User: The target is peptidase M52, a hydrogen uptake protein from Mycolicibacterium smegmatis, possibly just one domain of it. The site spans strands, helices and loops, and the binder is a nanobody.

Target sequence: MTVLVIGIGNEARRDDGVGIAAVHEIAQRRLPGVEAMVTSGDPGELLDAWAGVPTVIAVDAAVSPSATPGTVRRWTPADLPRDLGGVSSHALGLAGAYRLGEALGQSPGRLIVLTVDVVDVGYGFGMTDAVAGAVPDVVAVILREAGLHEAVRDV

Starting nanobody: EVQLVESGGGLVQPGGSLRLSCAASGRTSNVLSMGWYRQAPGKGRELVAGINTVTGDTGYADSVKGRFTISRDNAKNTLYLQMNSLRPEDTAVYYCAFGRRVGPGLDPSDFGYWGQGTLVTVSS

The two are predicted to dock like this:
Amino acid sequence: MTVLVIGIGNEARRDDGVGIAAVHEIAQRRLPGVEAMVTSGDPGELLDAWAGVPTVIAVDAAVSPSATPGTVRRWTPADLPRDLGGVSSHALGLAGAYRLGEALGQSPGRLIVLTVDVVDVGYGFGMTDAVAGAVPDVVAVILREAGLHEAVRDV
Amino acid sequence: EVQLVESGGGLVQPGGSLRLSCAASGRTSNVLSMGWYRQAPGKGRELVAGINTVTGDTGYADSVKGRFTISRDNAKNTLYLQMNSLRPEDTAVYYCAFGRRVGPGLDPSDFGYWGQGTLVTVSS
């Protein structure tokens, strides 16, 4: 296994299910060397899952007053905001987990974080159209970061 | 939290059949993999069969290929193991397991939820 894709969120909270939706799409593709997992973002679970993995791609929702719903953003650990304005409900735990992992020798080879801007994280299943429409874009970025390409076009 | 309860174990003669069931309760929406493990007396726990819940793909240990079939009923939230042509070496405690992680080759290495097990004895 060379790539682990982690979907972070809760599908019972509307747009907070976007990371899980991306994981489902990745799992359906049966990509060699790629594993997928879902989590609520617990730091201990993240450290245990990503220690020693060459590439980890985490997918999460970003909730903020200034969100542009459906916008896909890419972060590295150096770029990831601590807890200032517009960061996802899980991003604080993710950055902290990464730093703790470095201190404990439980690091991935590299970590890429993808966030999707969302505004509706109320109770209920199903994402807004803007966020659901971003899932294909998230998948495309995952494939690029994993060094993979889309399937061949129709002939 | 997911809770798993196995049933269907028992005593059977060589060549016989059993069907194991695993009833799941709780939130199963984030379950990406399901599997059966077994542990014979004095041995380690081994994977018997697994299923990828997203794709439906199944996989089997070489020792049971062609004899065992894993299946599920989503409506009843139940996992099954049909065991045919049973042999004395199939004697073990069988465990149901669910996981939130899955790879492309049906190698569900990260199971977080386990049942208490059901005993299968294959003996004359």

How do they meet?

Advisor: Every structure and outcome here is computed, not measured in an assay. With each chain numbered sequentially, the binder's CDR3 runs along the target strand from E35 to V38, CDR2 meets target H24, A27, Q28 and R30, and CDR1 reaches target E11, M37 and V38. Each round is compared with the baseline, the best design so far.

User: Would D57→G in CDR2 hurt how the binder sticks?

Advisor: Yes, it's predicted to hurt badly. Binder D57 forms a salt bridge with target R30, which glycine cannot make. The variant has no reliable pose, suggesting that this charge pair helps anchor the loop.

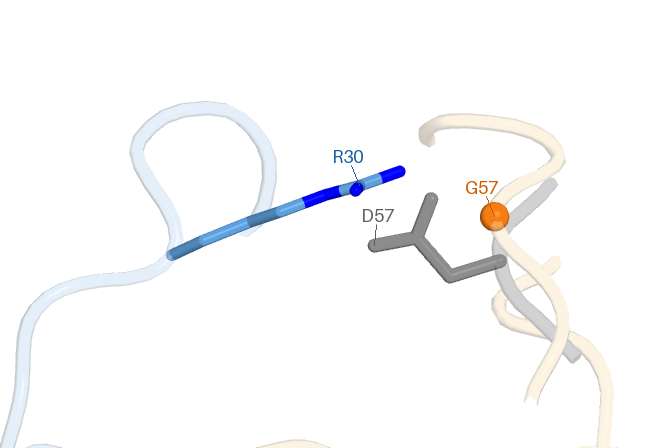
D57→G beside target R30, with the old side chain gray, the new one orange and target residues blue. Here and below, any dashes link polar atoms that lie close in one sampled model; the discussion ignores those that don't recur across predictions.

User: Assess whether V54→L/T55→V/R100→K damages binding.

Advisor: It does; predicted binding suffers greatly. In the baseline, V54 rests against target H24, A27 and Q28, T55 against Q28 and R30, and CDR3's R100 pairs with target E45. No convincing complex emerges, and the blame can't be divided among the changes.

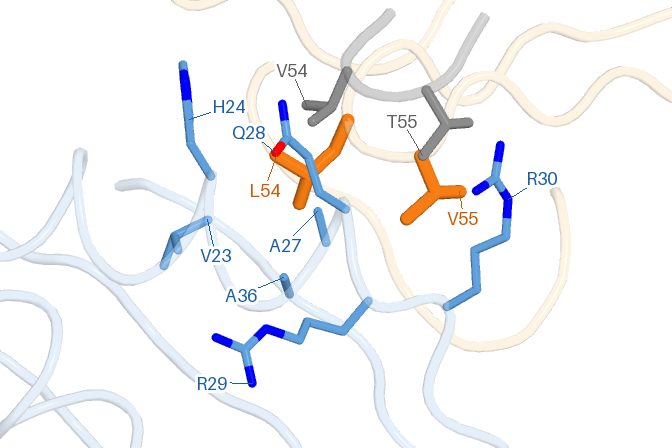
V54→L/T55→V laid onto the baseline's pose, near target H24, A27, Q28 and R30.

User: Is V54→A alone expected to increase affinity?

Advisor: No; a large decrease is expected. Alanine still touches target A27 and Q28 but loses H24, while binder L32 picks up target A36. The smaller side chain probably leaves this patch of helix underfilled.

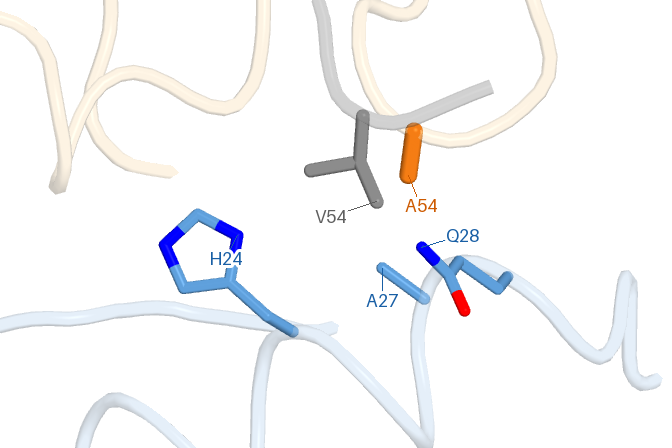
V54→A with target H24, A27 and Q28.

User: How would V54→P/R100→K/G103→T change engagement?

Advisor: It sharply weakens predicted engagement, leaving no trustworthy pose. Proline constrains the CDR2 backbone, lysine shortens the reach toward target E45, and threonine adds bulk where glycine grazes target V34 and E35. Any of these could contribute.

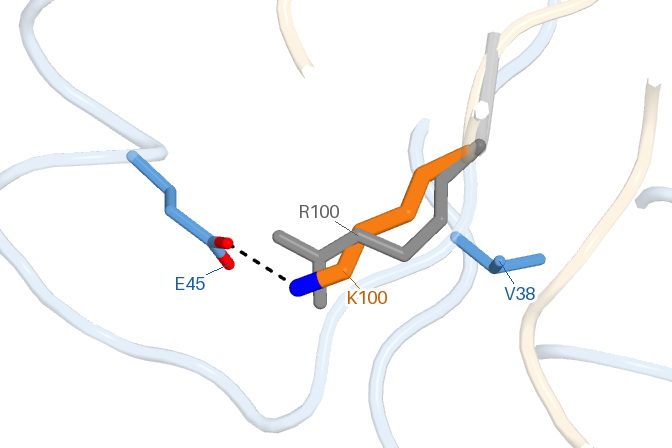
R100→K with target V38 and E45.

User: Would R100→H by itself hurt binding?

Advisor: Yes, it's predicted to hurt this baseline badly. Besides pairing with target E45, R100 lies against target V38 and shares a backbone hydrogen bond with it. Histidine is shorter and mostly neutral, but without a dependable pose the cause stays uncertain.

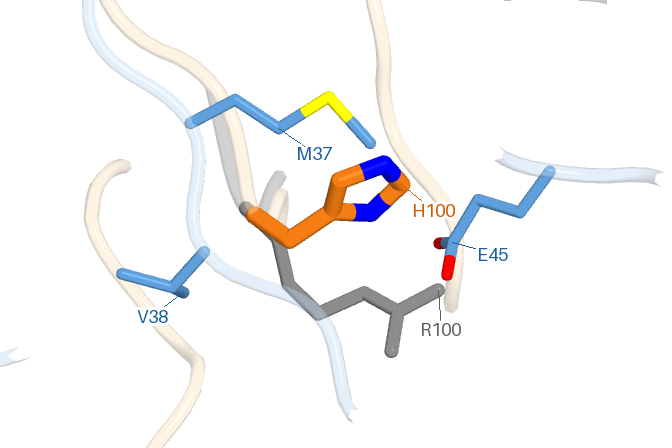
R100→H with target M37, V38 and E45.

User: Assess whether S29→K/R101→M/P104→M damages binding.

Advisor: It does; predicted binding falls steeply, with no settled pose. Binder S29 hydrogen-bonds to target E11, P104 leans on target R30 and L31, and R101 lies against target L4 and M37 while pairing with E35. Methionine at 101 cannot supply that charge, though the other changes may matter too.

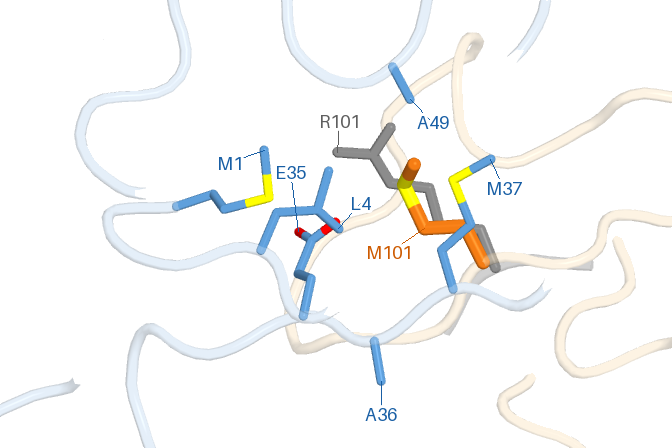
R101→M with target L4, E35 and M37.

User: Is T55→H expected to increase affinity?

Advisor: No; a decrease is expected. Histidine keeps touching target R30 and adds a hydrogen bond to it, but gives up threonine's contact with Q28. The compact side chain may simply fit better here.

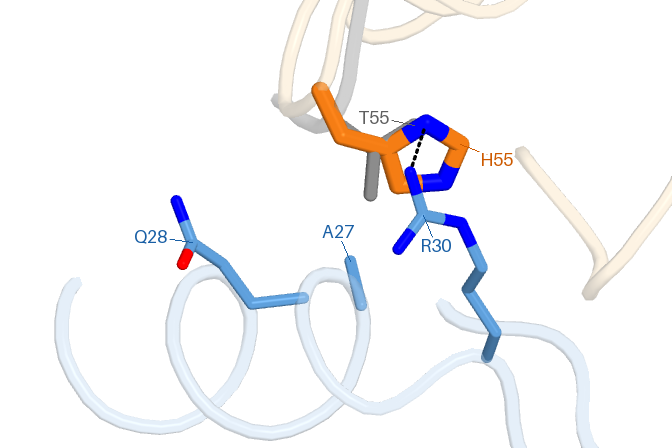
T55→H with target A27, Q28 and R30.

User: How would D110→F in CDR3 change engagement?

Advisor: It greatly strengthens predicted engagement and becomes the baseline. D110 has no consistent target contact, whereas phenylalanine settles against target E35. Replacing a negative charge near that glutamate with a broad packing surface plausibly helps. The gain comes despite binder D107 now sitting near the like-charged E35, and P104 losing its packing against target R30 and L31.

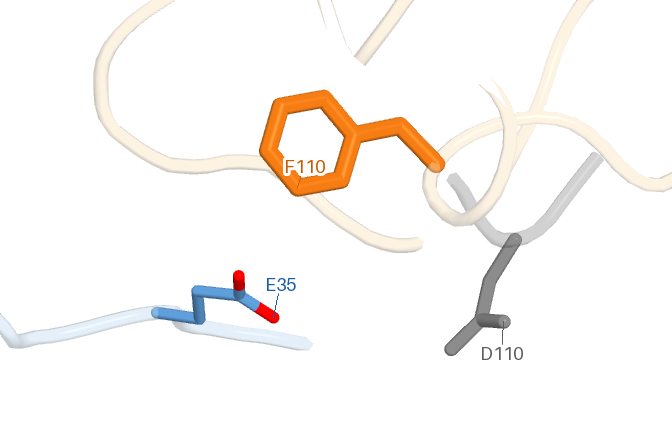
D110→F with target E35.

User: Would R101→V/V102→H/P104→N hurt binding?

Advisor: Yes, it's predicted to hurt severely, and no credible pose remains. Valine at 101 cannot pair with target E35. The other changes alter V102, whose backbone bonds to target A36, and P104, which now only skims the target. Their separate effects are unresolved.

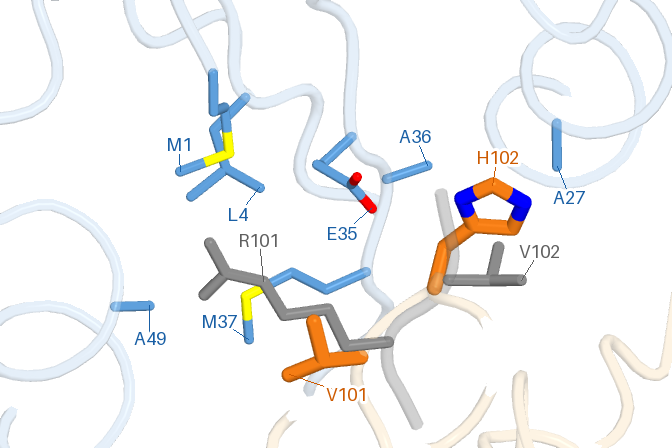
R101→V/V102→H with target L4, E35, A36 and M37.

User: Assess whether R100→N damages binding.

Advisor: It doesn't; predicted binding is stable, and the baseline stays. Asparagine keeps the packing and backbone bond with target V38, adds another hydrogen bond to that backbone, and trades the E45 salt bridge for a hydrogen bond. With F110 present, a positive charge here seems dispensable.

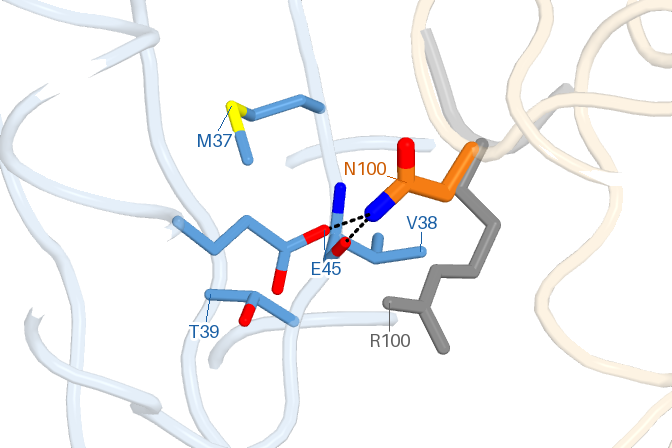
R100→N with target V38, T39 and E45.

User: Is V102→H alone expected to increase affinity?

Advisor: No; a large decrease is expected. The backbone bond to target A36 survives, so the contacts don't explain the drop. Perhaps a bulkier, polar ring suits this spot poorly.

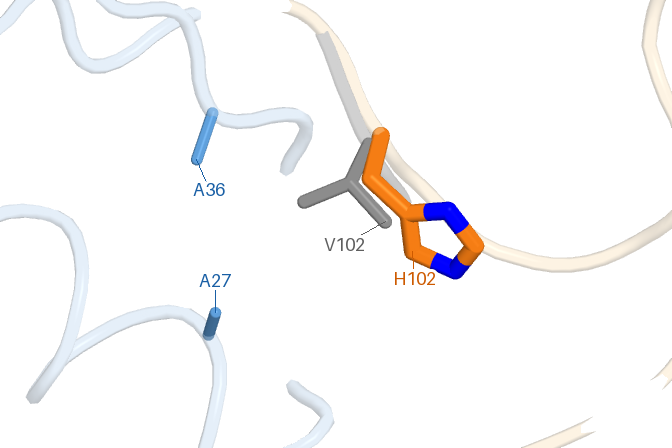
V102→H with target A27 and A36.

User: How would R100→A change engagement?

Advisor: It leaves predicted engagement about unchanged, so it isn't adopted. Alanine loses the packing on target V38 and the salt bridge with E45, retaining only the backbone bond to V38. In this baseline, the position appears to work mainly through its backbone.

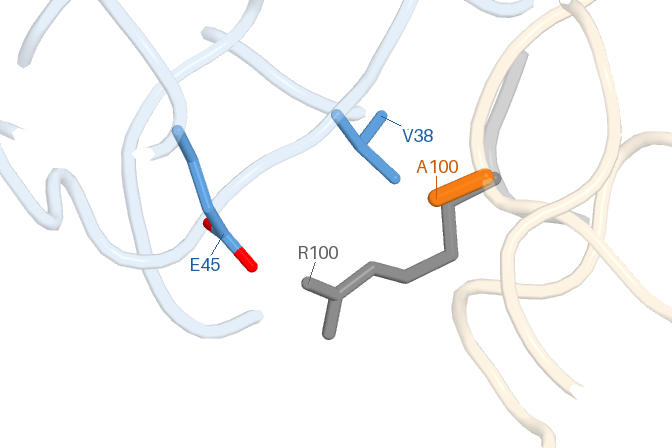
R100→A with target V38 and E45.

User: Would L32→G/V54→T/D57→R hurt binding?

Advisor: Yes, it's predicted to hurt a great deal. Glycine gives up L32's packing on target M37 and V38, threonine loses target H24, and R57 puts a positive charge beside target R30. Binder N30 and V31 shift onto target H24, and R100 loses its salt bridge. All three changes look unfavorable, but none is isolated.

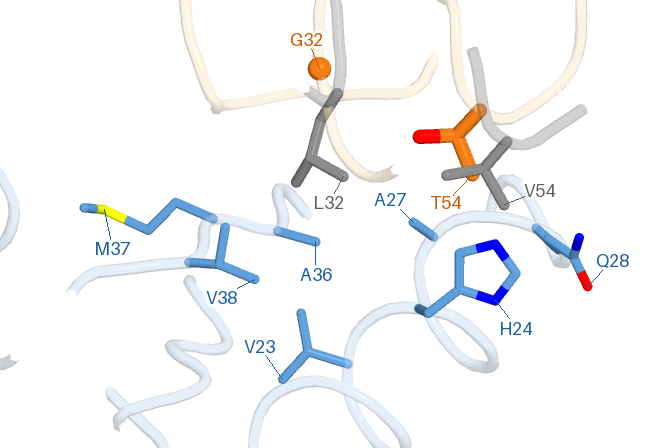
L32→G/V54→T with target H24, A27, Q28, M37 and V38.

User: Assess whether R27→K/D57→V/G103→D damages binding.

Advisor: It does; predicted binding suffers heavily, and placement becomes unreliable. Binder R27 only brushes target N10. Valine removes the charge partner of target R30, as glycine does in round one, and D103 would bring an acid near target E35. Either is a plausible cause.

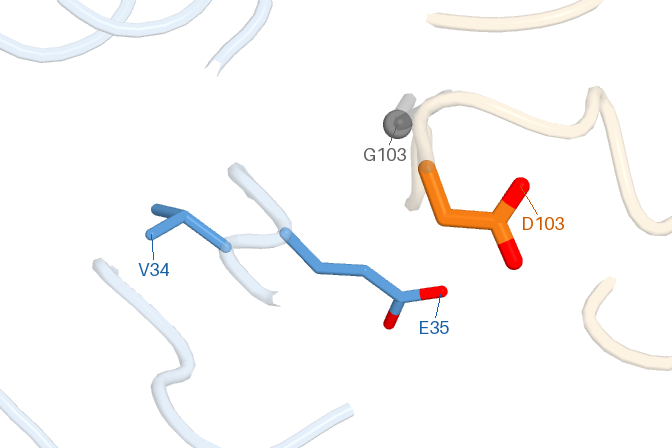
G103→D with target V34 and E35.

User: Is D57→Y/R101→L/P104→D expected to increase affinity?

Advisor: No; a large decrease is expected, with no firm pose. Tyrosine and leucine cannot make the salt bridges to target R30 and E35, and aspartate replaces a loop-stiffening proline. Losing both charge pairs could account for it, though that is an inference.

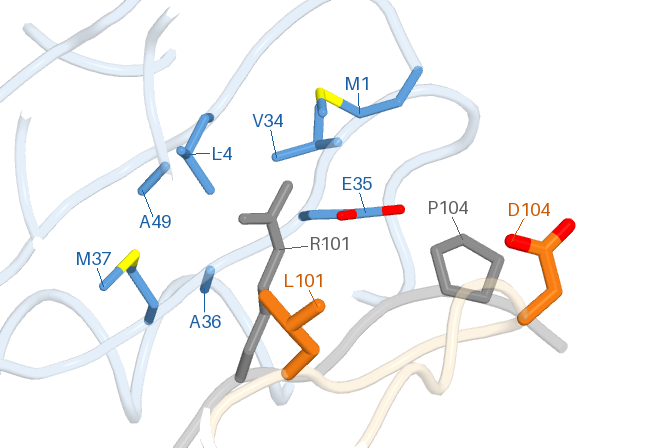
R101→L/P104→D laid onto the baseline's pose, near target L4, V34, E35 and M37.

User: How would T55→I/V102→D/P104→N change engagement?

Advisor: It greatly weakens predicted engagement, and no clear pose forms. Isoleucine removes a hydroxyl near target R30, aspartate puts charge where V102 meets target A36, and asparagine loosens the loop. The result fits a dislike of polar groups at 102 without proving it.

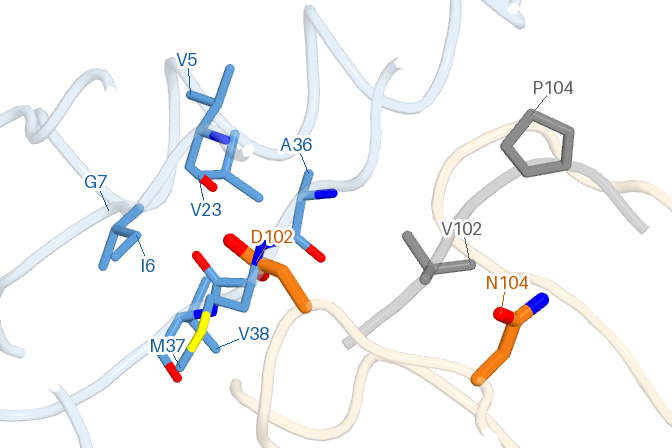
V102→D/P104→N laid onto the baseline's pose, near target V23, A36 and M37.

User: Would V54→I/R100→H/L106→I hurt binding?

Advisor: No, it's predicted to help, and all three changes enter the baseline. I54 covers target H24, A27 and Q28, though it lacks a backbone hydrogen bond to Q28 that V54 makes in the F110 baseline. H100 keeps the packing and backbone bond with target V38 but not the E45 salt bridge. Neither residue at 106 steadily touches the target, and binder D107 no longer crowds target E35.

Fuller packing or less repulsion may help, but no single change earns the credit. Since R100→H alone is predicted to harm the starting design, its effect seems to depend on the surrounding sequence.

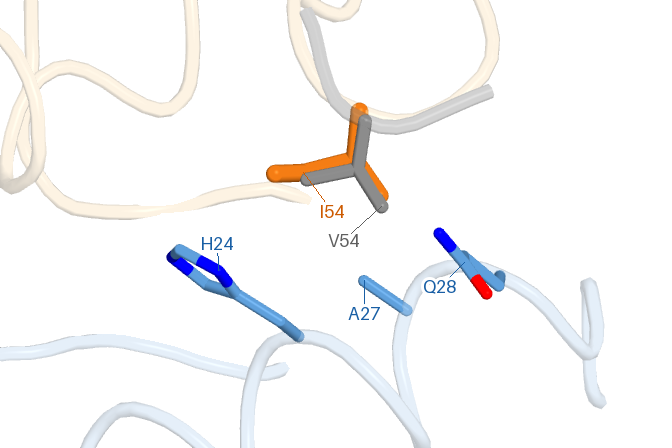
V54→I with target H24, A27 and Q28.

User: Which design comes out best overall?

Advisor: The one carrying V54→I/R100→H/L106→I/D110→F. It is predicted to bind far better than the start, with a confidently modelled interface.

Final sequence: EVQLVESGGGLVQPGGSLRLSCAASGRTSNVLSMGWYRQAPGKGRELVAGINTITGDTGYADSVKGRFTISRDNAKNTLYLQMNSLRPEDTAVYYCAFGHRVGPGIDPSFFGYWGQGTLVTVSS

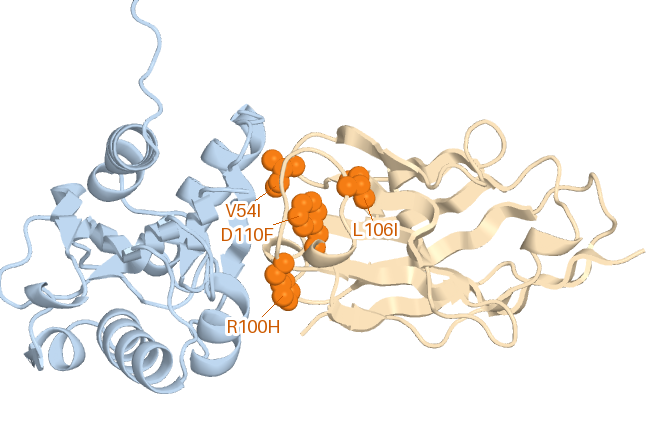
The whole final complex, with the target pale blue, the binder pale orange and side chains that differ from the start as orange spheres.

User: What does this target want from a binder?

Advisor: The predictions favor a CDR3 whose backbone pairs with target V38 and A36 through binder positions 100 and 102. With F110 present, position 100 tolerates varied side chains, while 102 does best as valine among those tried. Target E35 is best met by arginine at 101 and phenylalanine at 110.

In CDR2, they favor valine or isoleucine at 54 against the target helix, compact threonine at 55, and aspartate at 57 opposite target R30. In CDR1, the final model has binder L32 on target M37 and V38, and binder R27 and S29 bonding to target E11. Support for keeping these and R101 comes only from contacts and combined changes.

The predictions argue against shrinking position 54, placing histidine at 55 or 102, removing the acid at 57, and probably bringing negative charge near target E35.